# Nanobody variants against a Bacteroidota PIN domain protein

The site on this PIN domain-containing protein from Bacteroidota posed a mixed chemical problem: aromatic rings and a proline, which shed water readily, lay beside charged and polar groups that are costly to bury without partners.

Target sequence: MNHYFLDTNILVDFLANREPFGKFAMQILNKSLQKEWILWTSDNSILTSYYILSKEIGGSESRSKISRIIKFLEIQPTIKDHIQQALASDFKDLEDGVQHFCAASIEGIQGIITRNKKEFGLSQIPVFEPWELI

Starting nanobody (VHH): QVQLVETGGGLVQPGGSLRLSCTASGFTFSKHVMNWVRQAPGKGLEWLSSITAKSKVTLYADSVKGRFTISRDNAKNTLYLQMNSLQPDDTAVYFCAKIAEGHSDSEFDYWGQGTQVTVSS

Modelled complex:
Amino acid sequence: MNHYFLDTNILVDFLANREPFGKFAMQILNKSLQKEWILWTSDNSILTSYYILSKEIGGSESRSKISRIIKFLEIQPTIKDHIQQALASDFKDLEDGVQHFCAASIEGIQGIITRNKKEFGLSQIPVFEPWELI
Amino acid sequence: QVQLVETGGGLVQPGGSLRLSCTASGFTFSKHVMNWVRQAPGKGLEWLSSITAKSKVTLYADSVKGRFTISRDNAKNTLYLQMNSLQPDDTAVYFCAKIAEGHSDSEFDYWGQGTQVTVSS
């Protein structure tokens, strides 16, 4: 069973229908629906997705869409250690660093799926664009 | 220097068919997701279809699904779009495109000059 962590951008691409990326994200999420993969994100990634999406379509609809997508995801809690590791690292974007250390703490994680491989250049685990895995 | 050259456009009657080609140079075509987009008169760019590097996945906008077929020949560095059941609303300049590297507002990095498709009786 393959385990992957979804970056905030992948969630937003799907939730906001940002084509073509929304359809690539749908292909990834379908792997969870078909029980081929276990897909993870962090609690922080969900809240960031809500914040971004709510600015585009409002809070009520954003809650509805997030409630639906959560059914396809496992959520790894962000803990103090993840934040401390990100702060001590050279990640330029602190949020990306926190996501990385949260993902790295998941037993059996095989990598992070993101559109922005450069933002995860310091990753200790493999990093994939969506179209590399499907 | 990245170059994308689209051909195969023309004038067709409603219900007609056209096959567009895009010849690529200046990058490793076989390693990239390739895309078709179009721009109708006075409108913004519309994404139509994508194909992965090894052709394992093809994706279509709802407006063209079932009528258009994307394909590629990596040995010839060429991308194709078979367009069937063309309607007047398909009148546009058609471009092939490479997905943008990086963030922000641009989904695609490079375009050719495009090829005109006109669907008219």
């Amino acid at each position: 069973m393959n385990h992957y962590f979804l970056d905030t951008n992948i969630l937003v691409d799907f939730l906001a229908n940002r084509e073509p990326f929304g359809k690539f994200a749908m292909q990834i999420l379908n792997k969870s629906l078909q029980k081929e993969w276990i897909l993870w994100t962090s609690d922080n990634s969900i809240l960031t997705s809500y914040y971004i999406l709510s600015k585009e379509i409002g809070g009520s609809e954003s809650r509805s869409k997030i409630s639906r997508i959560i059914k396809f995801l496992e959520i790894q809690p962000t803990i103090k250690d993840h934040i401390q590791q990100a702060l001590a690292s050279d990640f330029k974007d602190l949020e990306d660093g926190v996501q990385h250390f949260c993902a790295a703490s998941i037993e059996g994680i095989q990598g992070i799926i993101t559109r922005n491989k450069k933002e995860f250049g310091l990753s200790q685990i493999p990093v994939f664009e969506p179209w590399e895995l499907i | 220097q990245v170059q994308l050259v689209e051909t195969g456009g023309g004038l067709v009657q409603p219900g007609g068919s056209l096959r567009l080609s895009c010849t690529a140079s200046g990058f490793t075509f076989s390693k990239h997701v390739m895309n078709w987009v179009r721009q109708a008169p006075g409108k913004g760019l519309e994404w139509l279809s994508s194909i992965t590097a090894k052709s394992k996945v093809t994706l279509y906008a709802d407006s063209v699904k079932g009528r258009f077929t994307i394909s590629r020949d990596n040995a010839k560095n060429t991308l194709y779009l078979q367009m069937n059941s063309l309607q007047p609303d398909d009148t546009a300049v058609y471009f092939c495109a490479k997905i943008a590297e990086g963030h922000s507002d641009s989904e695609f990095d490079y375009w050719g000059q495009g090829t005109q498709v006109t669907v008219s009786s």

All structures and outcomes came from comparing computed models, and none was measured. Numbering ran sequentially along each chain, not by an antibody scheme. Each step mutated the reference, meaning the best nanobody up to that point.

Step 1. S50Y+G102N replaced a CDR2 serine lying against target F24 and a CDR3 glycine grazing target N116. The variant ranked far lower. No reliable pose emerged, so crowding by the larger side chains remained a conjecture.

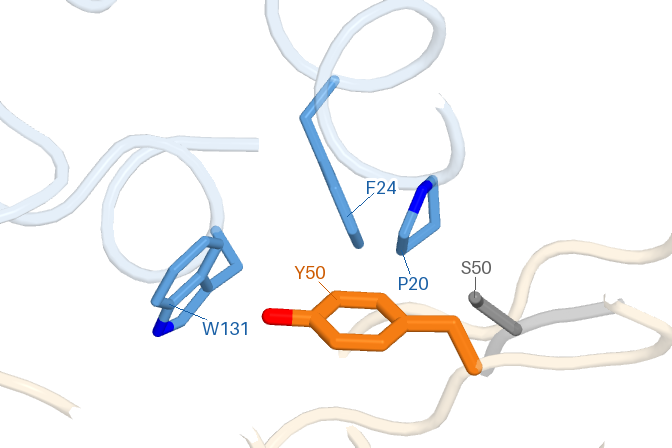
S50Y beside target P20, F24 and W131, with the old side chain gray, the new one orange and target residues blue. The close-ups each come from a single predicted structure, whose polar contacts are dashed; the text follows the consensus of the predictions, so the two can differ.

Step 2. K56W+I99V altered a CDR2 lysine that brushed target I134 and a CDR3 isoleucine seated on target F21 and W131. A large predicted loss followed. The complex could not be placed confidently; valine may have underfilled the aromatic patch, or tryptophan may have fitted poorly.

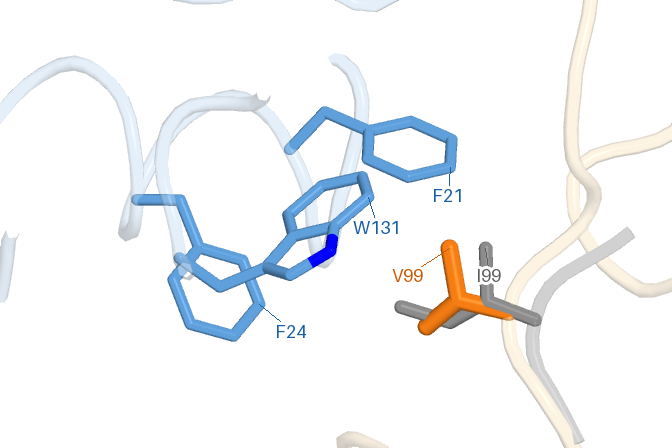
I99V with target F21, F24 and W131.

Step 3. I99L+H103G+E107P changed three CDR3 residues: I99 on target F21 and W131, H103 hydrogen-bonded to target E119, and E107 against F21. The variant ranked higher and became the reference. L99 added target P20, P107 kept F21, and the G103 backbone hydrogen-bonded to target N116 and the R115 backbone. These bonds may have offset the lost E119 contact, although no mutation was tested alone.

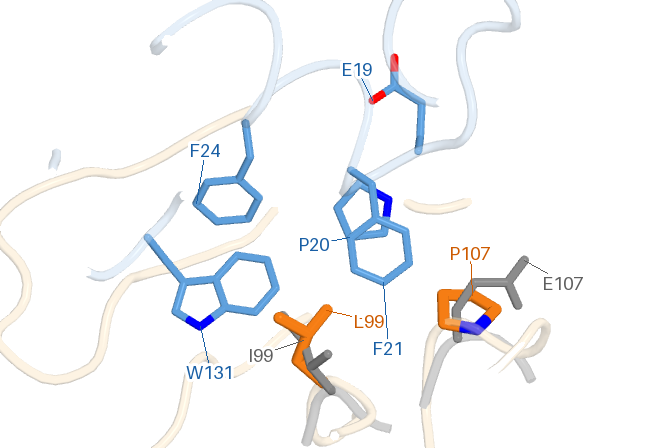
I99L+E107P with target E19, P20, F21, F24 and W131.

Step 4. K56R+V57L+L99F involved K56, now without a steady partner, V57 on target I134, and L99 on target P20, F21 and W131. It underperformed heavily in silico. R56 skimmed I134, L57 added target F24 and Q27, and F99 also reached F24. However, binder V33 and T52 lost F24 and binder L59 lost Q27, suggesting that the added bulk displaced existing packing.

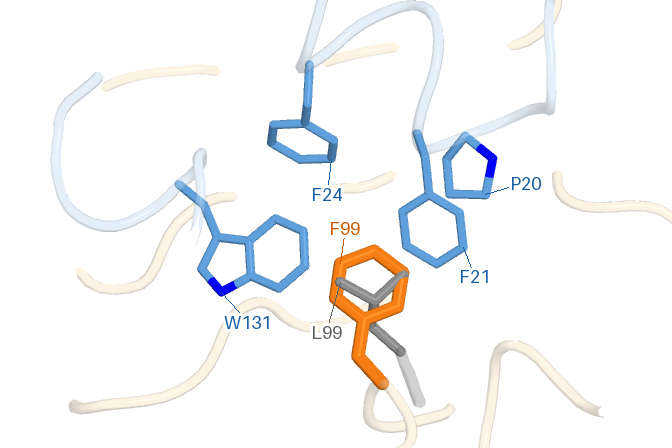
L99F with target P20, F21, F24 and W131.

Step 5. V57L+L99F+P107I again changed the valine on target I134 and the leucine on the aromatic patch, along with the proline on target F21. The predicted loss was large. I107 kept F21, L57 added target Q27, and F99 reached target F24, which binder V33 and T52 again lost. The repetition implicated crowding by L57, F99 or both.

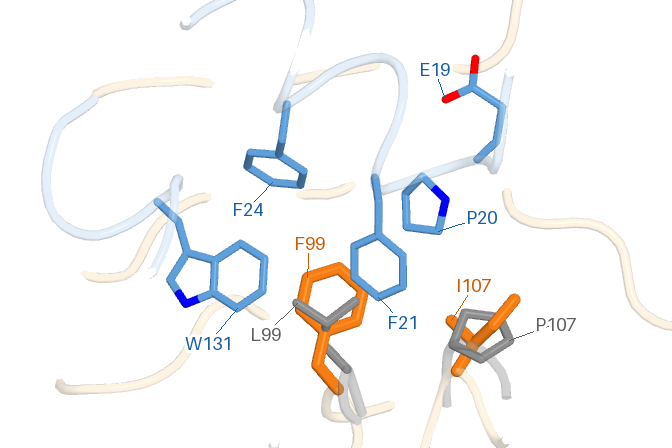
L99F+P107I with target E19, P20, F21, F24 and W131.

Step 6. K56R+P107E+F108Y replaced the unengaged lysine, the proline on target F21 and a CDR3 phenylalanine on target P20. It gave a predicted gain and was carried forward. R56 grazed target I134, E107 touched P20 and F21, and Y108 stayed on P20, which binder L99 released. Binder E101 met target W131, and the binder's G102 backbone hydrogen-bonded to target E129, so CDR3 may have settled more favorably.

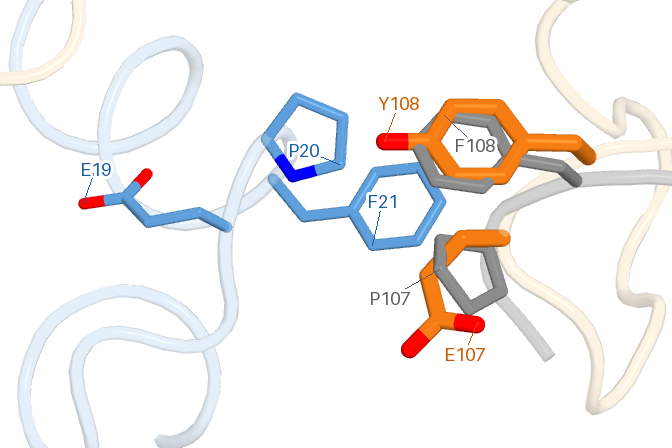
P107E+F108Y with target E19, P20 and F21.

Step 7. V57F+L59S+G103D changed V57 on target I134, the CDR2 leucine spanning target K23, F24 and Q27, and the glycine bonded to the target R115 backbone. This variant ranked far lower. F57 took over the leucine's partners, S59 retained only K23, and D103 lay against target N116, near E119. Repulsion between the two acids may have unsettled CDR3, which lost its hydrogen bond to target E129.

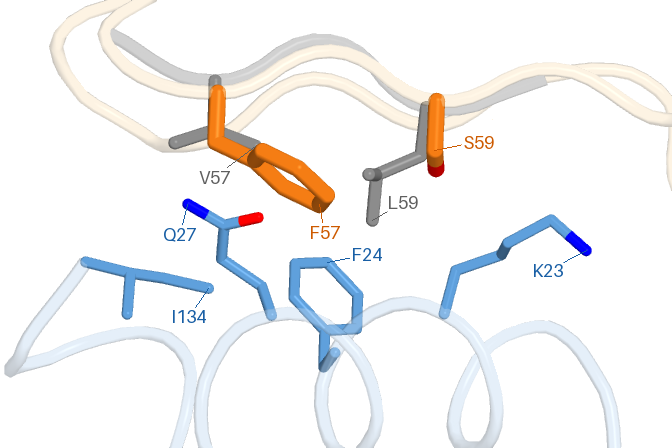
V57F+L59S with target K23, F24, Q27 and I134.

Step 8. L99G+E101A+E107D shortened three CDR3 side chains: L99 on target F21 and W131, E101 on W131 near target E129, and E107 on target P20 and F21. The result was a large predicted loss, without a dependable pose. Removing nonpolar cover from the rings plausibly outweighed any relief of repulsion at E129.

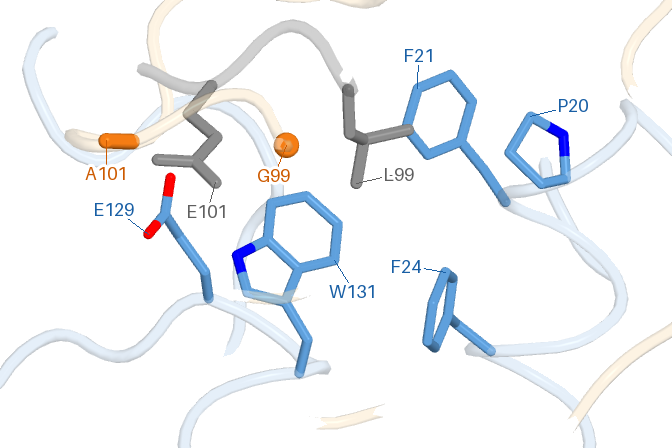
L99G+E101A with target P20, F21, F24, E129 and W131.

Step 9. V33P+Y108F altered a CDR1 valine touching target F24 and W131 and the tyrosine on target P20. It ranked far below the reference. P33 kept only W131 and F108 stayed on P20. Despite new contacts elsewhere, binder E101 left W131 and binder G102 lost its bond to target E129. Proline's backbone constraint or the missing hydroxyl could have been responsible.

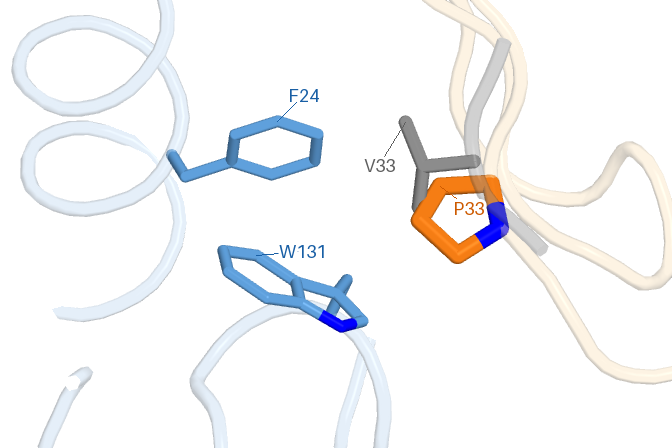
V33P with target F24 and W131.

Step 10. L59Q+L99I+E101T exchanged L59 on target K23, F24 and Q27, L99 on target F21 and W131, and E101 on W131. The variant underperformed by a wide margin in silico, and its placement was uncertain. Polar glutamine may have suited F24 poorly, although the other mutations could not be excluded.

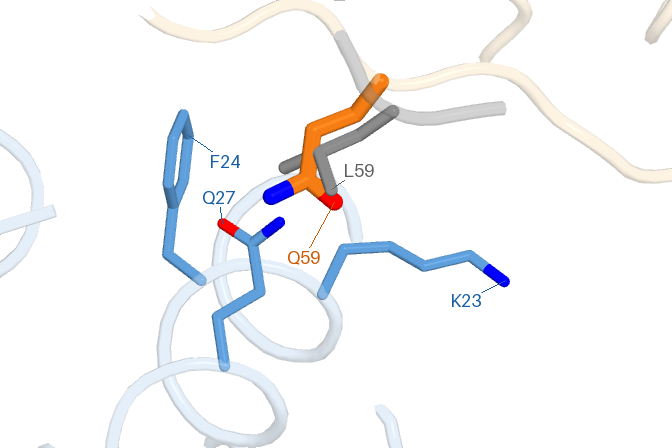
L59Q with target K23, F24 and Q27.

Step 11. L59D+G102F replaced the same leucine across target K23, F24 and Q27 and the glycine bonded to target E129. A large predicted loss resulted, with no trustworthy model of the complex. A charge beside F24 and a bulky ring in the closely approaching loop were both plausible liabilities.

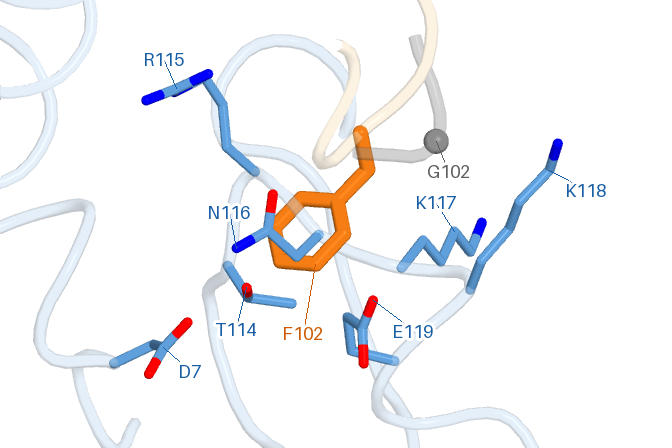
G102F, overlaid on the reference pose, with target D7 and T114 through E119.

Step 12. A100V+G103Y+Y108F changed an alanine in marginal contact with target F21 and W131, the glycine bonded to target R115, and the tyrosine on target P20. The variant ranked lower. Y103 rested on target N9, R115 and N116, while V100 and F108 only grazed F21 and P20, respectively. The new packing apparently did not repay the lost hydrogen bonds to target R115 and E129.

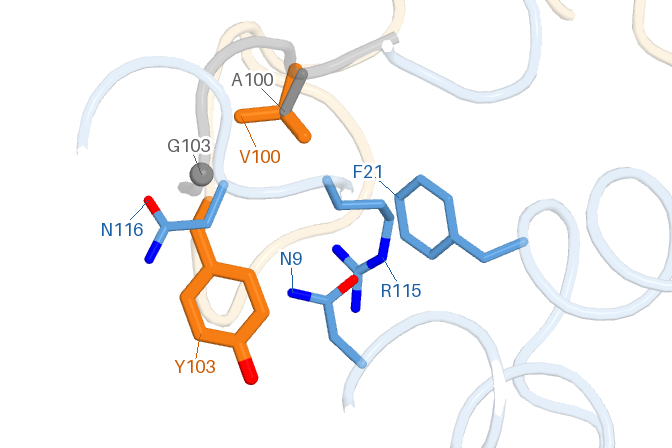
A100V+G103Y with target N9, F21, R115 and N116.

Step 13. N35Y+S50V+G102A enlarged a CDR1 asparagine at the edge of target P20, the serine on target F24 and the glycine bonded to target E129. It ranked much lower and yielded no reliable pose. One or more of these positions may have lacked room for extra atoms.

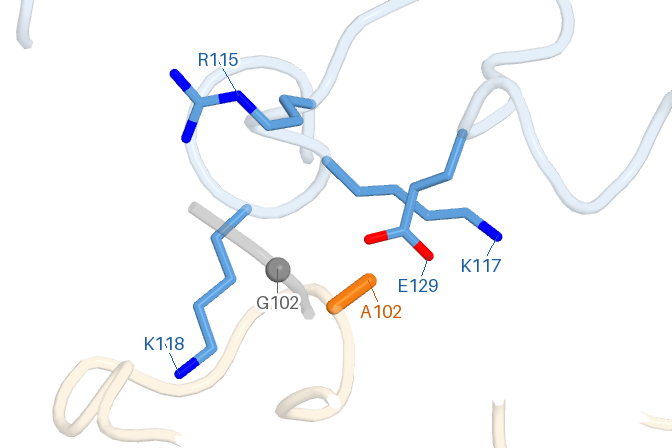
G102A, overlaid on the reference pose, with target R115, K117, K118 and E129.

Step 14. L59Y+A100L replaced the leucine on target K23, F24 and Q27 and the alanine skimming target F21 and W131. The predicted loss was large. With the pose unresolved, contacts offered no explanation, although both mutations added bulk.

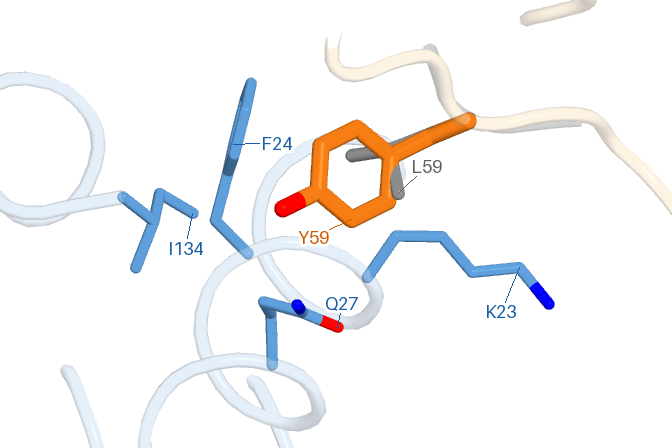
L59Y with target K23, F24, Q27 and I134.

Step 15. V33F+G102E+Y108L altered V33 on target F24 and W131, G102 bonded to target E129, and Y108 on target P20. It strongly underperformed in silico. F33 and L108 kept those partners, and binder R56 gained a hydrogen bond to the target I134 backbone, but E102 merely brushed target K118. Loss of the E129 bond suggested a poorly seated CDR3.

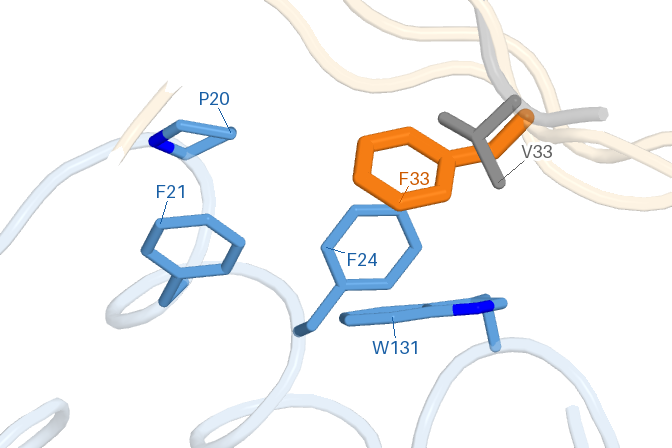
V33F with target P20, F21, F24 and W131.

Step 16. R56S+G102E changed the arginine grazing target I134 and the glycine bonded to target E129. The variant ranked far lower and could not be positioned reliably. Glutamate at 102, shared with the preceding step, was the likelier cause, perhaps through its size or repulsion from target acids.

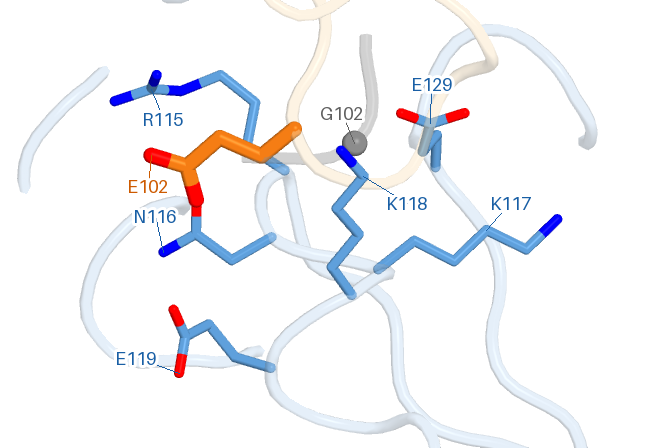
G102E, overlaid on the reference pose, with target R115 through E119 and E129.

Step 17. L99I+G103H restored two starting residues, replacing the leucine on target F21 and W131 and the glycine bonded to target R115. The variant outperformed the reference in silico and replaced it. I99 added target P20 and F24, and H103 kept the backbone bond to R115. Binder E101 left W131, but binder G102 gained backbone hydrogen bonds with target K117 and K118. Fuller packing and closer backbone pairing may both have contributed.

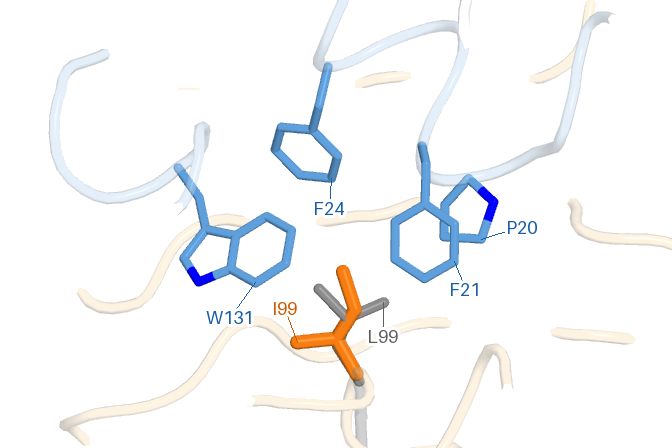
L99I with target P20, F21, F24 and W131.

Step 18. A100M+G102Q+S104K lengthened A100, which lightly touched target E129 and W131, G102, bonded to target K117, K118 and E129, and S104, resting on target R115. A large predicted loss followed. M100 and K104 found no stable partners, Q102 only grazed target N116, and binder H103 lost its R115 bond. The longer side chains probably kept CDR3 from lying against the target backbone.

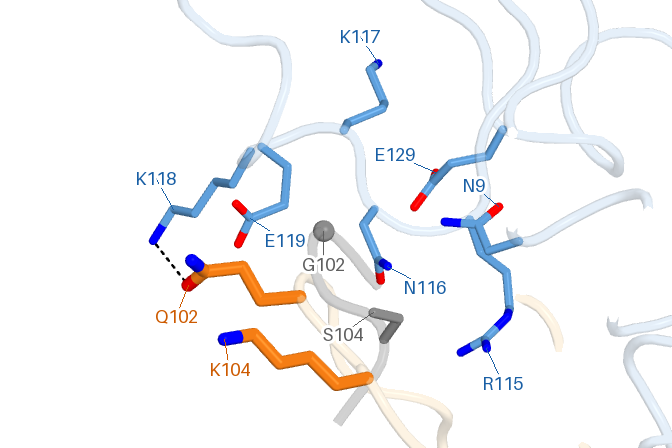
G102Q+S104K with target N9, R115 through E119, and E129.

The best design overall came from step 17: QVQLVETGGGLVQPGGSLRLSCTASGFTFSKHVMNWVRQAPGKGLEWLSSITAKSRVTLYADSVKGRFTISRDNAKNTLYLQMNSLQPDDTAVYFCAKIAEGHSDSEYDYWGQGTQVTVSS

It ranked far higher than the start and had a confidently predicted interface. Because every step 3 mutation had been reversed, it differed from the start only by K56R+F108Y. The predicted gain therefore belonged to that pair, although neither mutation was isolated and their direct contacts did little to explain it.

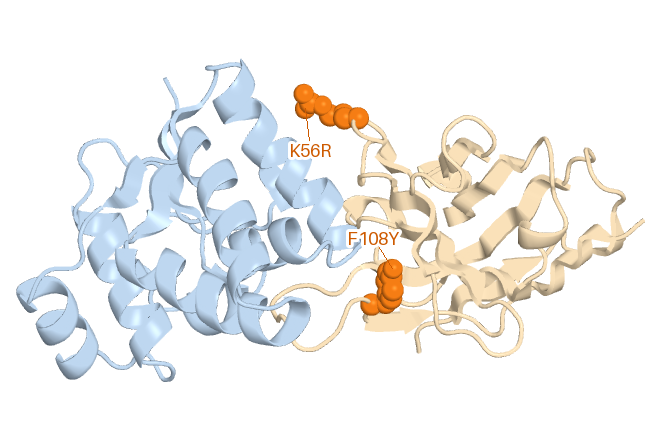
The final complex, with the target pale blue, the binder pale orange and side chains differing from the start as orange spheres.

Overall, the predictions favored medium-sized aliphatic side chains over the target's nonpolar patch: binder I99 across P20, F21, F24 and W131, with leucine also accommodated, V33 on F24 and W131, L59 along K23, F24 and Q27, and V57 on I134. Around these, the binder's small S50 met target F24, framework W47 covered target E19, P20 and K23, and binder E107 and Y108 lay on P20, with tyrosine favored in combination with R56. At the polar edge, the models favored backbone hydrogen bonds, from binder G102 to target K117, K118 and E129, and from histidine or glycine at binder position 103 to target R115.

The predictions disfavored every variant that replaced binder G102 or L59, as well as those carrying phenylalanine, valine or glycine at 99, an acid at 103, proline at 33, or extra bulk at 33, 50, 57 or 100. These mutations always came with others, so each individual penalty remained an inference.